Designing an antibody Fv against a DUF3006 protein

The target is a DUF3006 domain-containing protein from Oscillospiraceae.

Target sequence: MPEHNGKAGFVMTMILDRFEGDYAVLEISDETGSVLYKNLPADWLPEDAAEGDVLVKAEGRYAIDSYETEKRRAAAAEKLRAVQGEA

Starting heavy chain (HC) and light chain (LC), each numbered sequentially: VH: EVQLQQSGAELARPGASVKLSCKASGYTFTKHYMQWVKQRPGQGLEWIGAITPRSGNARYIQNFKGKATLTADKSSSTAYMQLSSLASEDSAVYYCARISYDDYTGGLAYWGQGTSVTVSS VL: DIVMTQSPASLSMAIGEKVTIRCITSTDLIENINWYQQKPGEPPKLLISEVKIRAPGVPSRFSSSGYGTDFVFTIENMLSEDVADYYCLQTVQIPFTFGGGTKLEIK

Folding the sequences together gives this model.
Amino acid sequence: MPEHNGKAGFVMTMILDRFEGDYAVLEISDETGSVLYKNLPADWLPEDAAEGDVLVKAEGRYAIDSYETEKRRAAAAEKLRAVQGEA
Amino acid sequence: EVQLQQSGAELARPGASVKLSCKASGYTFTKHYMQWVKQRPGQGLEWIGAITPRSGNARYIQNFKGKATLTADKSSSTAYMQLSSLASEDSAVYYCARISYDDYTGGLAYWGQGTSVTVSS
Amino acid sequence: DIVMTQSPASLSMAIGEKVTIRCITSTDLIENINWYQQKPGEPPKLLISEVKIRAPGVPSRFSSSGYGTDFVFTIENMLSEDVADYYCLQTVQIPFTFGGGTKLEIK
């Protein structure tokens, strides 16, 4: 039984890695750990998009996934506390 | 409905410059990059660069830095490419093209008809 | 820059045969490759984007597959109207880059 029952055939994670002038650089990864970086016109992103935000495409537009963004940031903060706690 | 109308054929001498145009209609000109592509007779497609019409910022593949200059006029919805210091290898058809935005495919979906440039001594 | 290695450079096929064209990429593109057809005197025409998305009006005999760095474009049941040059293209990273092209002819 394949784990990819067709519906999740391209479950991708998109993160706004950085802006480079008039375009954004998105980090796109799949479930297998493959990663690629995509150039996208910055105008296609919400005006309040920031580096580190998790993005989704919904209804023909890019949007910030606030839940996944906060989850990702919380995980990074926990790693930092773990390192500091060794001191 | 998206249309890219390119300027007519150019005949030039070595060392001269030419300026090609690409007039866009059927979409908001400042919302999309304009791409430029070269094709020498009987040869493949070669990406030259792209311009952001809103800002006028351009990006080029290394081989075309110093050869091609991309500009855009927002008021006329027209992109331009100037080719300088023309040589025989610059004889080609030049296309303007735009990525598909509406279906979010990454391909170059809209193409101009091409402008032939002939450099003859 | 992402290098797109397309093969074969030319191909002669009989009407009704299956055409296979391959594109190998220097960078893992996951499923982000596009295929074009170009007839003499015409601009390129987008056939398939992002491996699986057939452009409007493109017949189902045109398909592609692949993942990562190895991609295949297929024409089932070649017709005389399919005589053209074919190209793969990545539009993931600037500079955008094309494969070298494949000239398809009738045998």
């Amino acid at each position: 039984m394949p784990e990819h029952n067709g519906k999740a055939g391209f479950v991708m994670t998109m993160i706004l890695d950085r802006f480079e002038g008039d375009y954004a650089v998105l980090e796109i990864s799949d479930e297998t750990g493959s990663v690629l970086y995509k150039n996208l016109p910055a105008d296609w992103l919400p005006e309040d998009a920031a580096e580190g935000d998790v993005l989704v495409k919904a209804e023909g537009r890019y949007a910030i996934d606030s839940y996944e963004t906060e989850k990702r940031r919380a995980a990074a903060a926990e790693k930092l506390r773990a390192v500091q706690g060794e001191a | 409905e998206v249309q890219l109308q390119q300027s007519g054929a150019e005949l030039a001498r070595p060392g001269a410059s030419v300026k090609l145009s690409c007039k866009a209609s059927g979409y908001t000109f400042t919302k999309h990059y304009m791409q430029w592509v070269k094709q020498r007779p009987g040869q493949g497609l070669e990406w030259i660069g792209a311009i952001t019409p809103r800002s006028g910022n351009a990006r080029y593949i290394q081989n075309f830095k110093g050869k091609a200059t991309l500009t855009a006029d927002k008021s006329s919805s027209t992109a331009y490419m100037q080719l300088s210091s023309l040589a025989s290898e610059d004889s080609a058809v030049y296309y303007c093209a735009r990525i598909s935005y509406d279906d979010y495919t990454g391909g170059l979906a809209y193409w101009g008809q091409g402008t032939s440039v002939t450099v003859s001594s | 820059d992402i290098v797109m290695t397309q093969s074969p450079a030319s191909l002669s096929m009989a009407i009704g045969e299956k055409v296979t064209i391959r594109c190998i990429t220097s960078t893992d593109l996951i499923e982000n490759i596009n295929w074009y057809q170009q007839k003499p005197g015409e601009p390129p025409k987008l056939l398939i984007s992002e491996v699986k998305i057939r452009a409007p009006g493109v017949p189902s005999r045109f398909s592609s597959s692949g993942y990562g760095t190895d991609f295949v474009f297929t024409i089932e049941n070649m017709l005389s109207e399919d005589v053209a040059d074919y190209y793969c293209l990545q539009t993931v990273q600037i500079p955008f880059t094309f494969g070298g092209g494949t000239k398809l002819e009738i045998k």

All structures and binding outcomes here are computed, not measured.

Round 1. What happens with HC Y101T in CDR-H3 and LC I94L in CDR-L3?

Result: Predicted affinity is higher, and this design becomes the current lead. LC Leu94 keeps the backbone hydrogen bond to target Asn39 and adds packing against target Tyr23. HC Thr101 gives up a faint contact with target Trp44, while the backbones of nearby HC Asp103 and Tyr104 gain hydrogen bonds to target Lys57. Either mutation could be responsible.

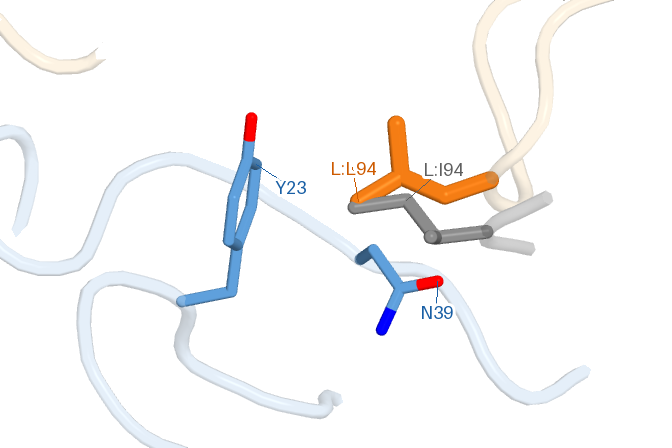
LC I94L beside target Tyr23 and Asn39, with the old side chain gray, the new one orange and target residues blue. Only one of the repeated predictions is pictured each time, with dashes for its possible hydrogen bonds; some don't hold up in repeat predictions, and the text doesn't count them.

Round 2. How does the lead respond to HC Y33N in CDR-H1 and LC N32P in CDR-L1?

Result: The pair lowers predicted affinity. HC Tyr33 lay against target Asp22, Tyr23 and Pro41; the smaller asparagine hydrogen-bonds to Glu20 and Asp22 in a shifted pose. LC Pro32 loses the hydrogen bond to target Lys38. Despite new LC bonds elsewhere, the shift appears costly: HC Arg54 loses its salt bridge to target Asp43, and HC Ser55 and Asn57 release target Asp22.

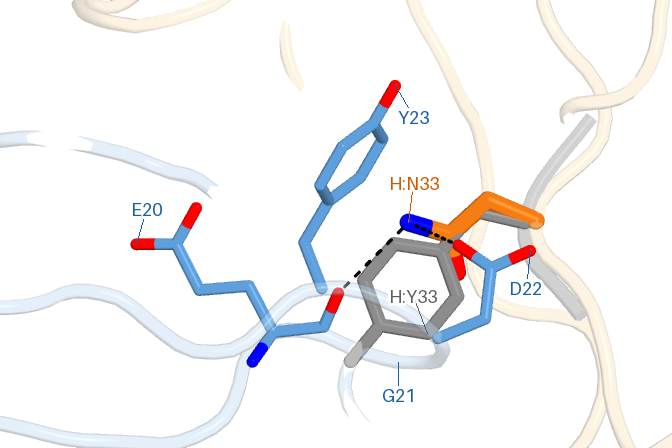
HC Y33N near target Glu20, Asp22 and Tyr23, with the old binder overlaid on the new pose.

Round 3. What about HC D103G in CDR-H3 with LC Q93T in CDR-L3?

Result: Predicted affinity is much lower, and the complex cannot be modelled reliably. In the lead, HC Asp103 bonds through its backbone to target Lys57, and LC Gln93 hydrogen-bonds to the backbone of target Tyr37. Glycine may loosen the loop, and threonine may be too short to replace glutamine.

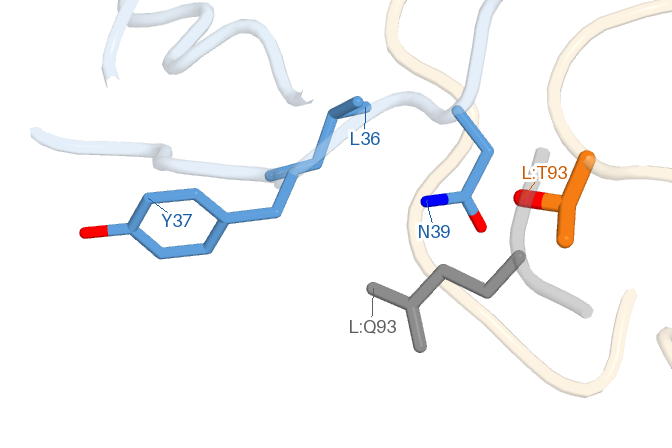
LC Q93T beside target Leu36, Tyr37 and Asn39.

Round 4. What follows from HC T52H and S55T in CDR-H2, plus LC Q93F?

Result: Predicted affinity falls steeply, with no dependable binding arrangement. HC Thr52 and Ser55 both hydrogen-bond to target Asp22 in the lead, and their larger replacements may fit less well. Phenylalanine's side chain cannot make the bond from LC Gln93 to target Tyr37.

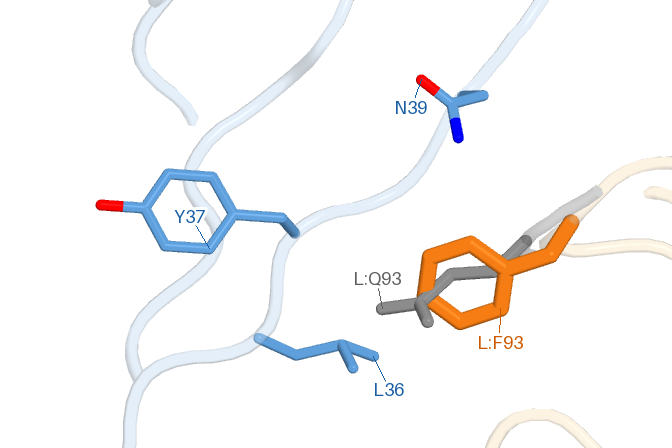
LC Q93F beside target Leu36, Tyr37 and Asn39.

Round 5. How do LC L29Y in CDR-L1 and LC L94I fare together?

Result: They give far lower predicted affinity and an uncertain pose. LC Leu29 only grazes target Leu36, so tyrosine might disturb the binder's own loop. Restoring LC Ile94 risks leucine's contact with target Tyr23, but the starting design accommodated isoleucine, which makes LC Tyr29 the likelier problem.

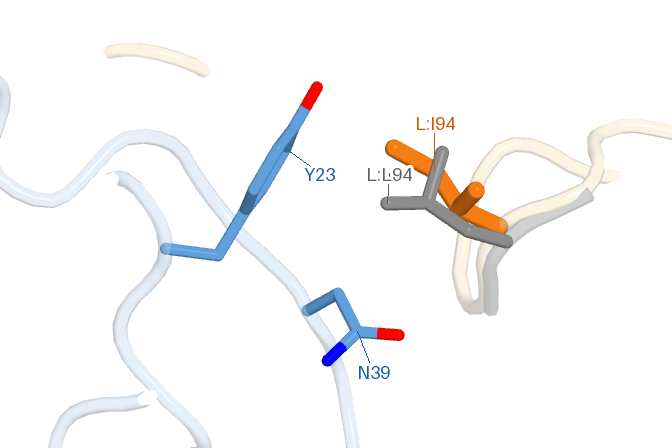
LC L94I near target Tyr23 and Asn39, with the variant overlaid on the lead's pose.

Round 6. What does HC T52H do alongside LC T91W in CDR-L3?

Result: Predicted affinity drops sharply, and the binder's placement is unresolved. Histidine again replaces the small threonine that bonds to target Asp22. LC Thr91 sits at the edge of target Lys38 and Asn39, where there may be no room for tryptophan.

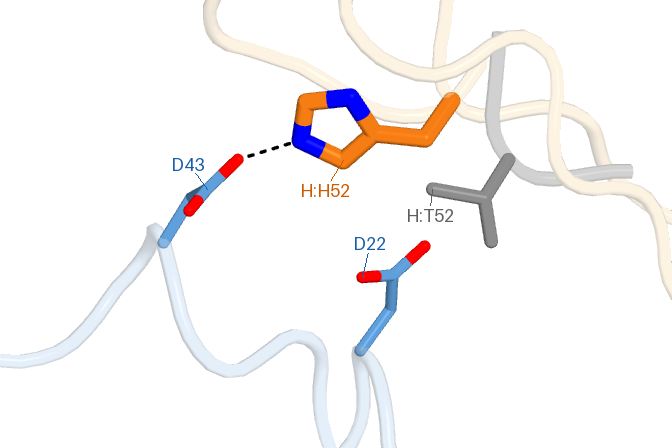
HC T52H near target Asp22 and Asp43.

Round 7. What is the effect of LC L29F with LC L94R?

Result: Much lower affinity is predicted, without a trustworthy pose. LC position 29 again receives an aromatic ring despite having little contact with the target. Arginine puts a charge where LC Leu94 rests against target Tyr23. Either could upset the fit.

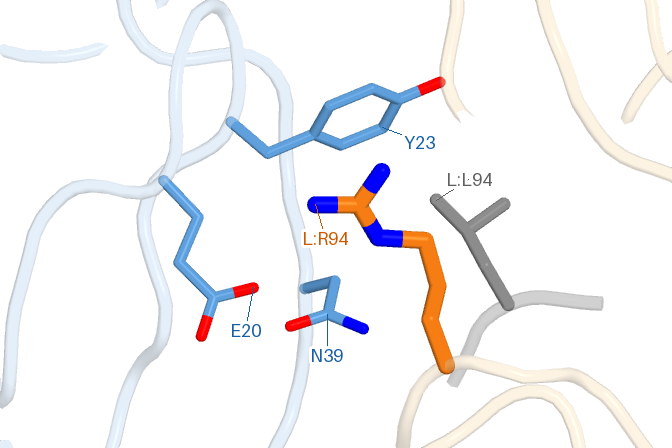
LC L94R near target Glu20, Tyr23 and Asn39.

Round 8. What happens with HC S100Y in CDR-H3 and LC D28T and N32R in CDR-L1?

Result: Predicted affinity is far lower, and no clear complex emerges. In the lead, HC Ser100 brushes target Trp44, LC Asp28 hydrogen-bonds to target Ser34, and LC Asn32 hydrogen-bonds to target Lys38. Both bonds are at risk, and arginine could be repelled by that lysine.

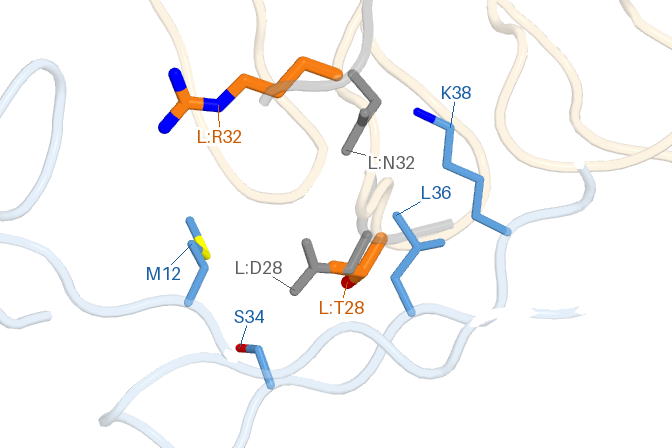
LC N32R and D28T near target Ser34, Leu36 and Lys38, with the variant overlaid on the lead's pose.

Round 9. How does CDR-H3 take HC I99T and G106V?

Result: The loss in predicted affinity is large, and the pose is unreliable. HC Ile99 covers part of target Trp44, a job less suited to small, polar threonine. HC Gly106 lies at the fringe of that ring, where branched valine might strain the loop.

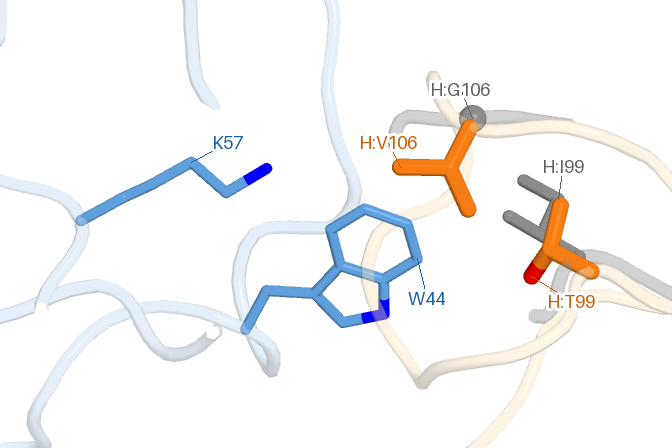
HC I99T and G106V near target Trp44 and Lys57, with the variant overlaid on the lead's pose.

Round 10. What comes of HC T52N, R54L and D103N?

Result: Predicted affinity is much lower, with the binding geometry in doubt. Leucine cannot form the salt bridge from HC Arg54, in CDR-H2, to target Asp43. The asparagines also change residues that bond to target Asp22 and Lys57, so the salt bridge's share is unknown.

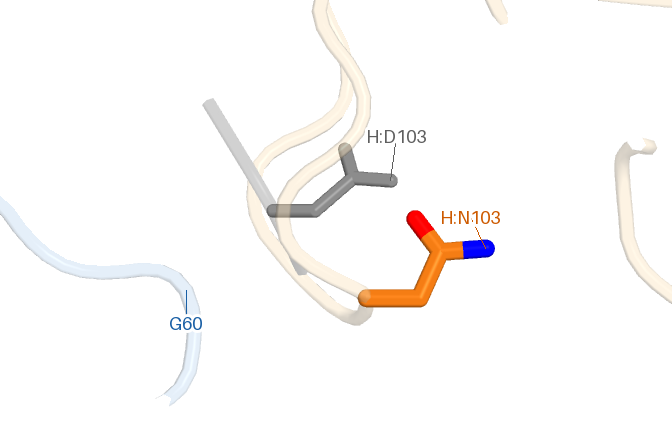
HC D103N near target Gly60, with the variant overlaid on the lead's pose.

Round 11. What about the charged replacements HC Y33E, S55D and Y104R?

Result: Predicted affinity is lower, and the model settles on no convincing pose. The first two bring negative charge to positions that hydrogen-bond to acidic target Asp22, which may repel them. The third removes a CDR-H3 ring lying against target Trp44, Arg61 and Tyr62.

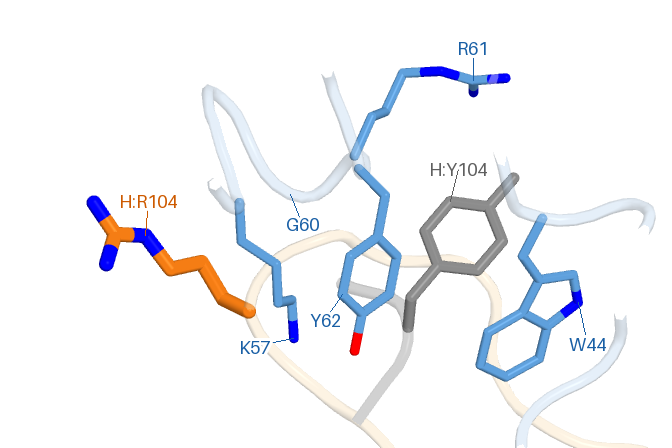
HC Y104R near target Trp44, Lys57, Arg61 and Tyr62, with the variant overlaid on the lead's pose.

Round 12. What do HC Y33P in CDR-H1 and HC D102E in CDR-H3 do?

Result: Predicted affinity is much higher, making this the current lead. HC Pro33 keeps only the contact with target Pro41, but nearby HC Lys31 now hydrogen-bonds to the backbone of target Asp43 and, through its own backbone, to Trp44. Hydrogen bonds from HC Thr52 and LC Asn32 are lost. HC Glu102 just reaches target Glu59 and Gly60, where aspartate made no lasting contact. Compact, rigid proline may seat CDR-H1 against the target's helix, though its effect is not isolated.

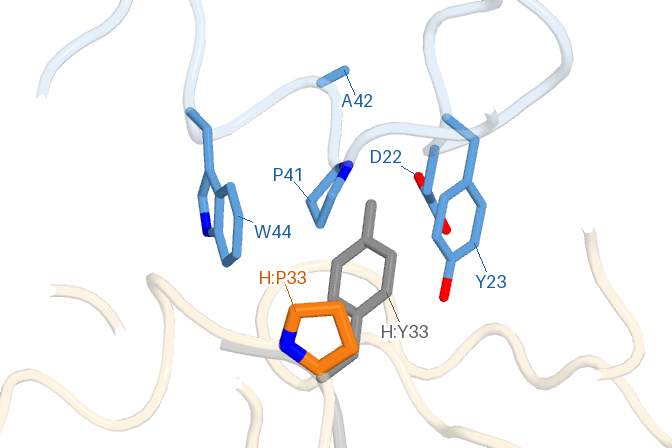
HC Y33P near target Asp22, Tyr23, Pro41 and Trp44.

Round 13. How does the lead respond to HC S55Y and LC E31R in CDR-L1?

Result: Predicted affinity falls a long way, and the pose becomes uncertain. Tyrosine may be too long to reproduce the hydrogen bond from HC Ser55 to target Asp22. LC Glu31 only skims target Met12, so its contacts say little about the charge reversal.

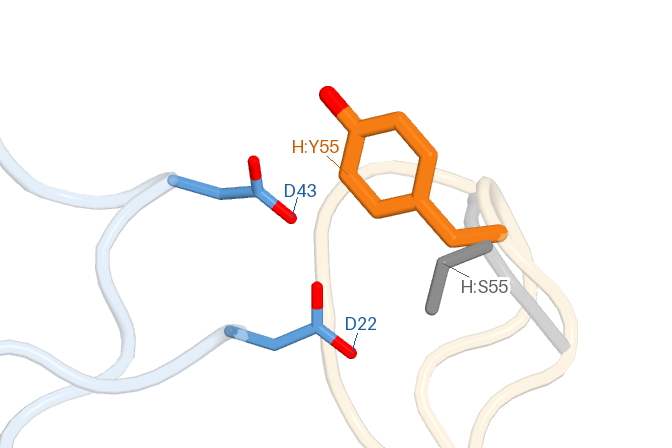
HC S55Y near target Asp22 and Asp43, with the variant overlaid on the lead's pose.

Round 14. What happens with HC N57R in CDR-H2 and LC Q93H?

Result: Far lower affinity is predicted. HC Asn57 hydrogen-bonded to target Asp22, but arginine hardly meets it despite the complementary charge. LC His93 keeps the bond to the backbone of target Tyr37 and adds packing there, while LC Asn32 leaves target Leu36. The lost Asp22 bond is a plausible cause, though the contacts do not fully explain so large a drop.

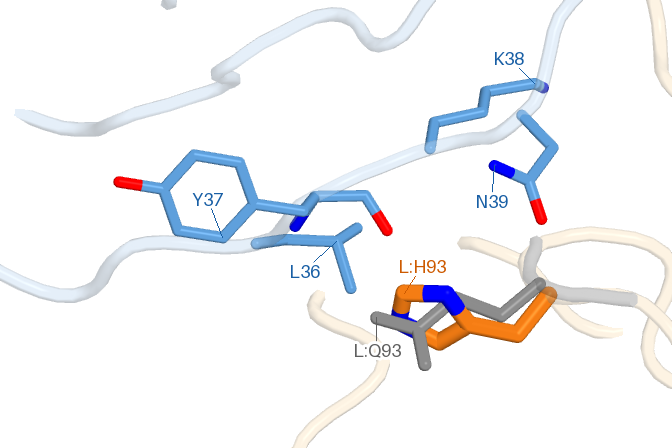
LC Q93H beside target Leu36, Tyr37, Lys38 and Asn39.

Round 15. What is the effect of HC T52I, HC G106D and LC I30F?

Result: Predicted affinity rises, and all three enter the current lead. HC Ile52 extends threonine's packing on target Asp22 to Tyr23. HC Asp106 forms salt bridges with target Lys38 and Lys57, where glycine had no stable contact. In CDR-L1, LC Phe30 keeps isoleucine's contacts with target Met12, Ser34 and Leu36 and spreads onto Ile28, Ser29, Asp30 and Val35. Broader packing and charge pairing probably outweigh losses such as HC His32's hydrogen bond to target Trp44.

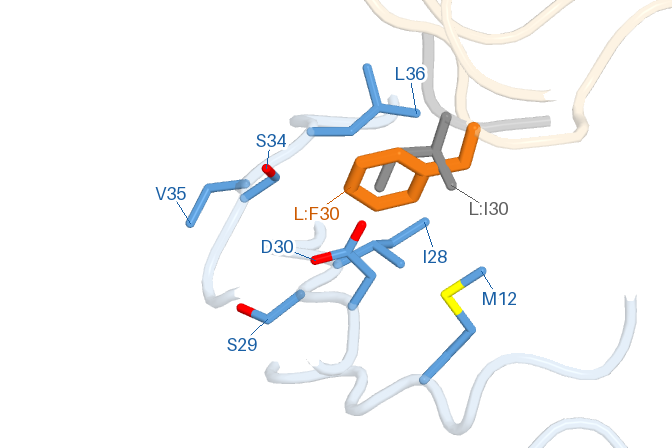
LC I30F among target Met12, Ile28, Asp30, Ser34 and Leu36.

Round 16. How do LC E31L and L94I fare?

Result: Predicted affinity is essentially unchanged, so the lead stands. LC Leu31 lies against target Lys7, Phe10 and Met12, a fuller contact than glutamate made, but LC Glu50 loses its salt bridge to target Lys57. These may offset each other. LC Ile94 matches leucine's contacts with target Tyr23 and Asn39, supporting the suspicion of LC Tyr29 in round 5.

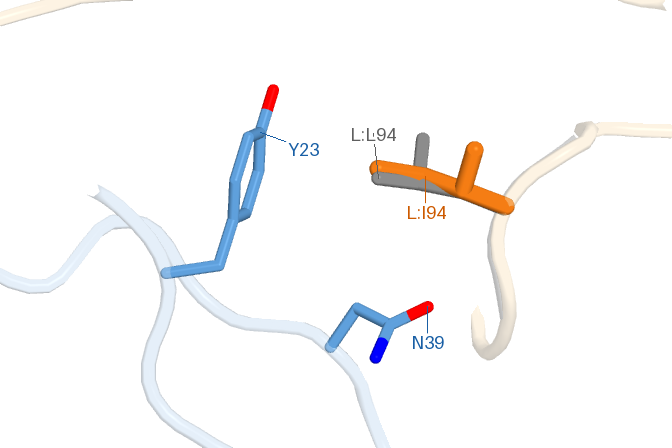
LC L94I beside target Tyr23 and Asn39.

Round 17. What comes of LC N32D, K52Y in CDR-L2 and V92L in CDR-L3?

Result: Predicted affinity is much lower. LC Asp32 trades a slight contact with target Leu36 for a salt bridge to Lys38, and LC Tyr52 newly reaches target Lys7. LC Leu92 keeps valine's packing on target Leu36 and Lys38 and its backbone bond to Asn39. HC Tyr104 loses contact with target Glu59, but these changes leave the drop unexplained.

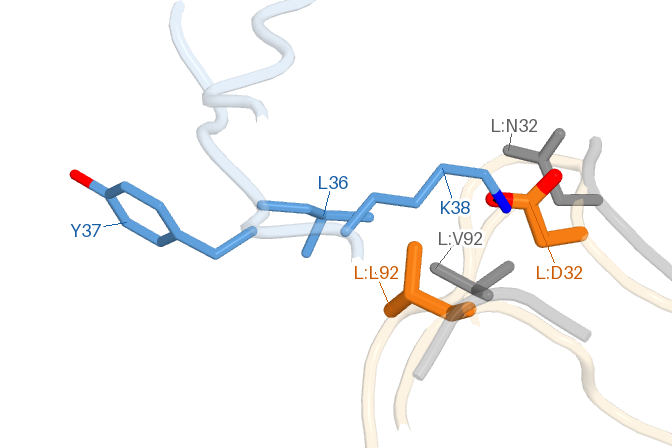
LC V92L and N32D beside target Leu36, Tyr37 and Lys38.

Round 18. What do HC N57D and Y104D do?

Result: Predicted affinity stays about level, and the lead is kept. HC Asp57 bonds to the backbone of target Asp22 and packs against Asp22 and Tyr23, perhaps compensating for the adjacent like charges. HC Asp104 largely gives up tyrosine's packing on target Glu59 and Gly60. HC Ile99 also leaves target Trp44, and LC Glu50 loses target Lys57, so the contacts alone would suggest a decline.

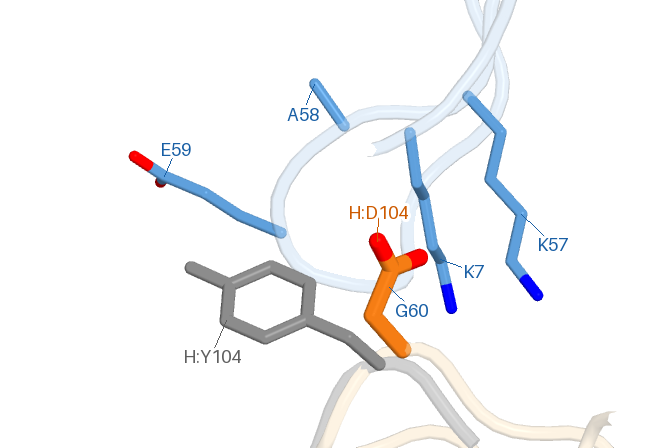
HC Y104D near target Lys57, Glu59 and Gly60.

The best design comes from round 15. It carries HC Y33P, T52I, Y101T, D102E and G106D with LC I30F and I94L, and has a confidently modelled interface and much higher predicted affinity than the start.

Final sequence: VH: EVQLQQSGAELARPGASVKLSCKASGYTFTKHPMQWVKQRPGQGLEWIGAIIPRSGNARYIQNFKGKATLTADKSSSTAYMQLSSLASEDSAVYYCARISTEDYTDGLAYWGQGTSVTVSS VL: DIVMTQSPASLSMAIGEKVTIRCITSTDLFENINWYQQKPGEPPKLLISEVKIRAPGVPSRFSSSGYGTDFVFTIENMLSEDVADYYCLQTVQLPFTFGGGTKLEIK

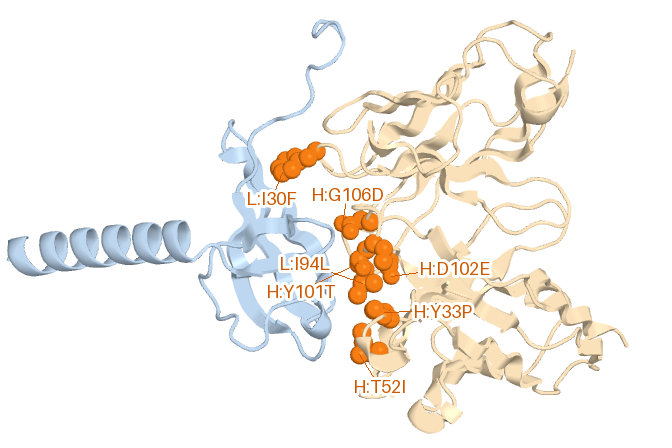
The final complex, with the target pale blue, the binder pale orange and side chains that differ from the start as orange spheres.

What does this target want from a binder? The predictions favor nonpolar packing: compact HC Pro33 against target Pro41 and Trp44, HC Ile99 against Trp44, HC Ile52 and leucine or isoleucine at LC 94 against Tyr23, and aromatic LC Phe30 across the patch around Met12 and Leu36. They favor short polar side chains at HC 55 and 57 for target Asp22, positive HC Arg54 for Asp43, and negative HC Asp106 and LC Glu50 for the Lys38 and Lys57 region. LC residues 91 to 94 should keep their hydrogen bonds along the target strand from Tyr37 to Asn39.

The predictions disfavor designs with aromatics at LC 29 or 91, long side chains at HC 55 or 57, histidine at HC 52, or asparagine or glutamate at HC 33. Every mutation was tested in combination, so these preferences remain inferences, and an added contact does not guarantee higher predicted affinity.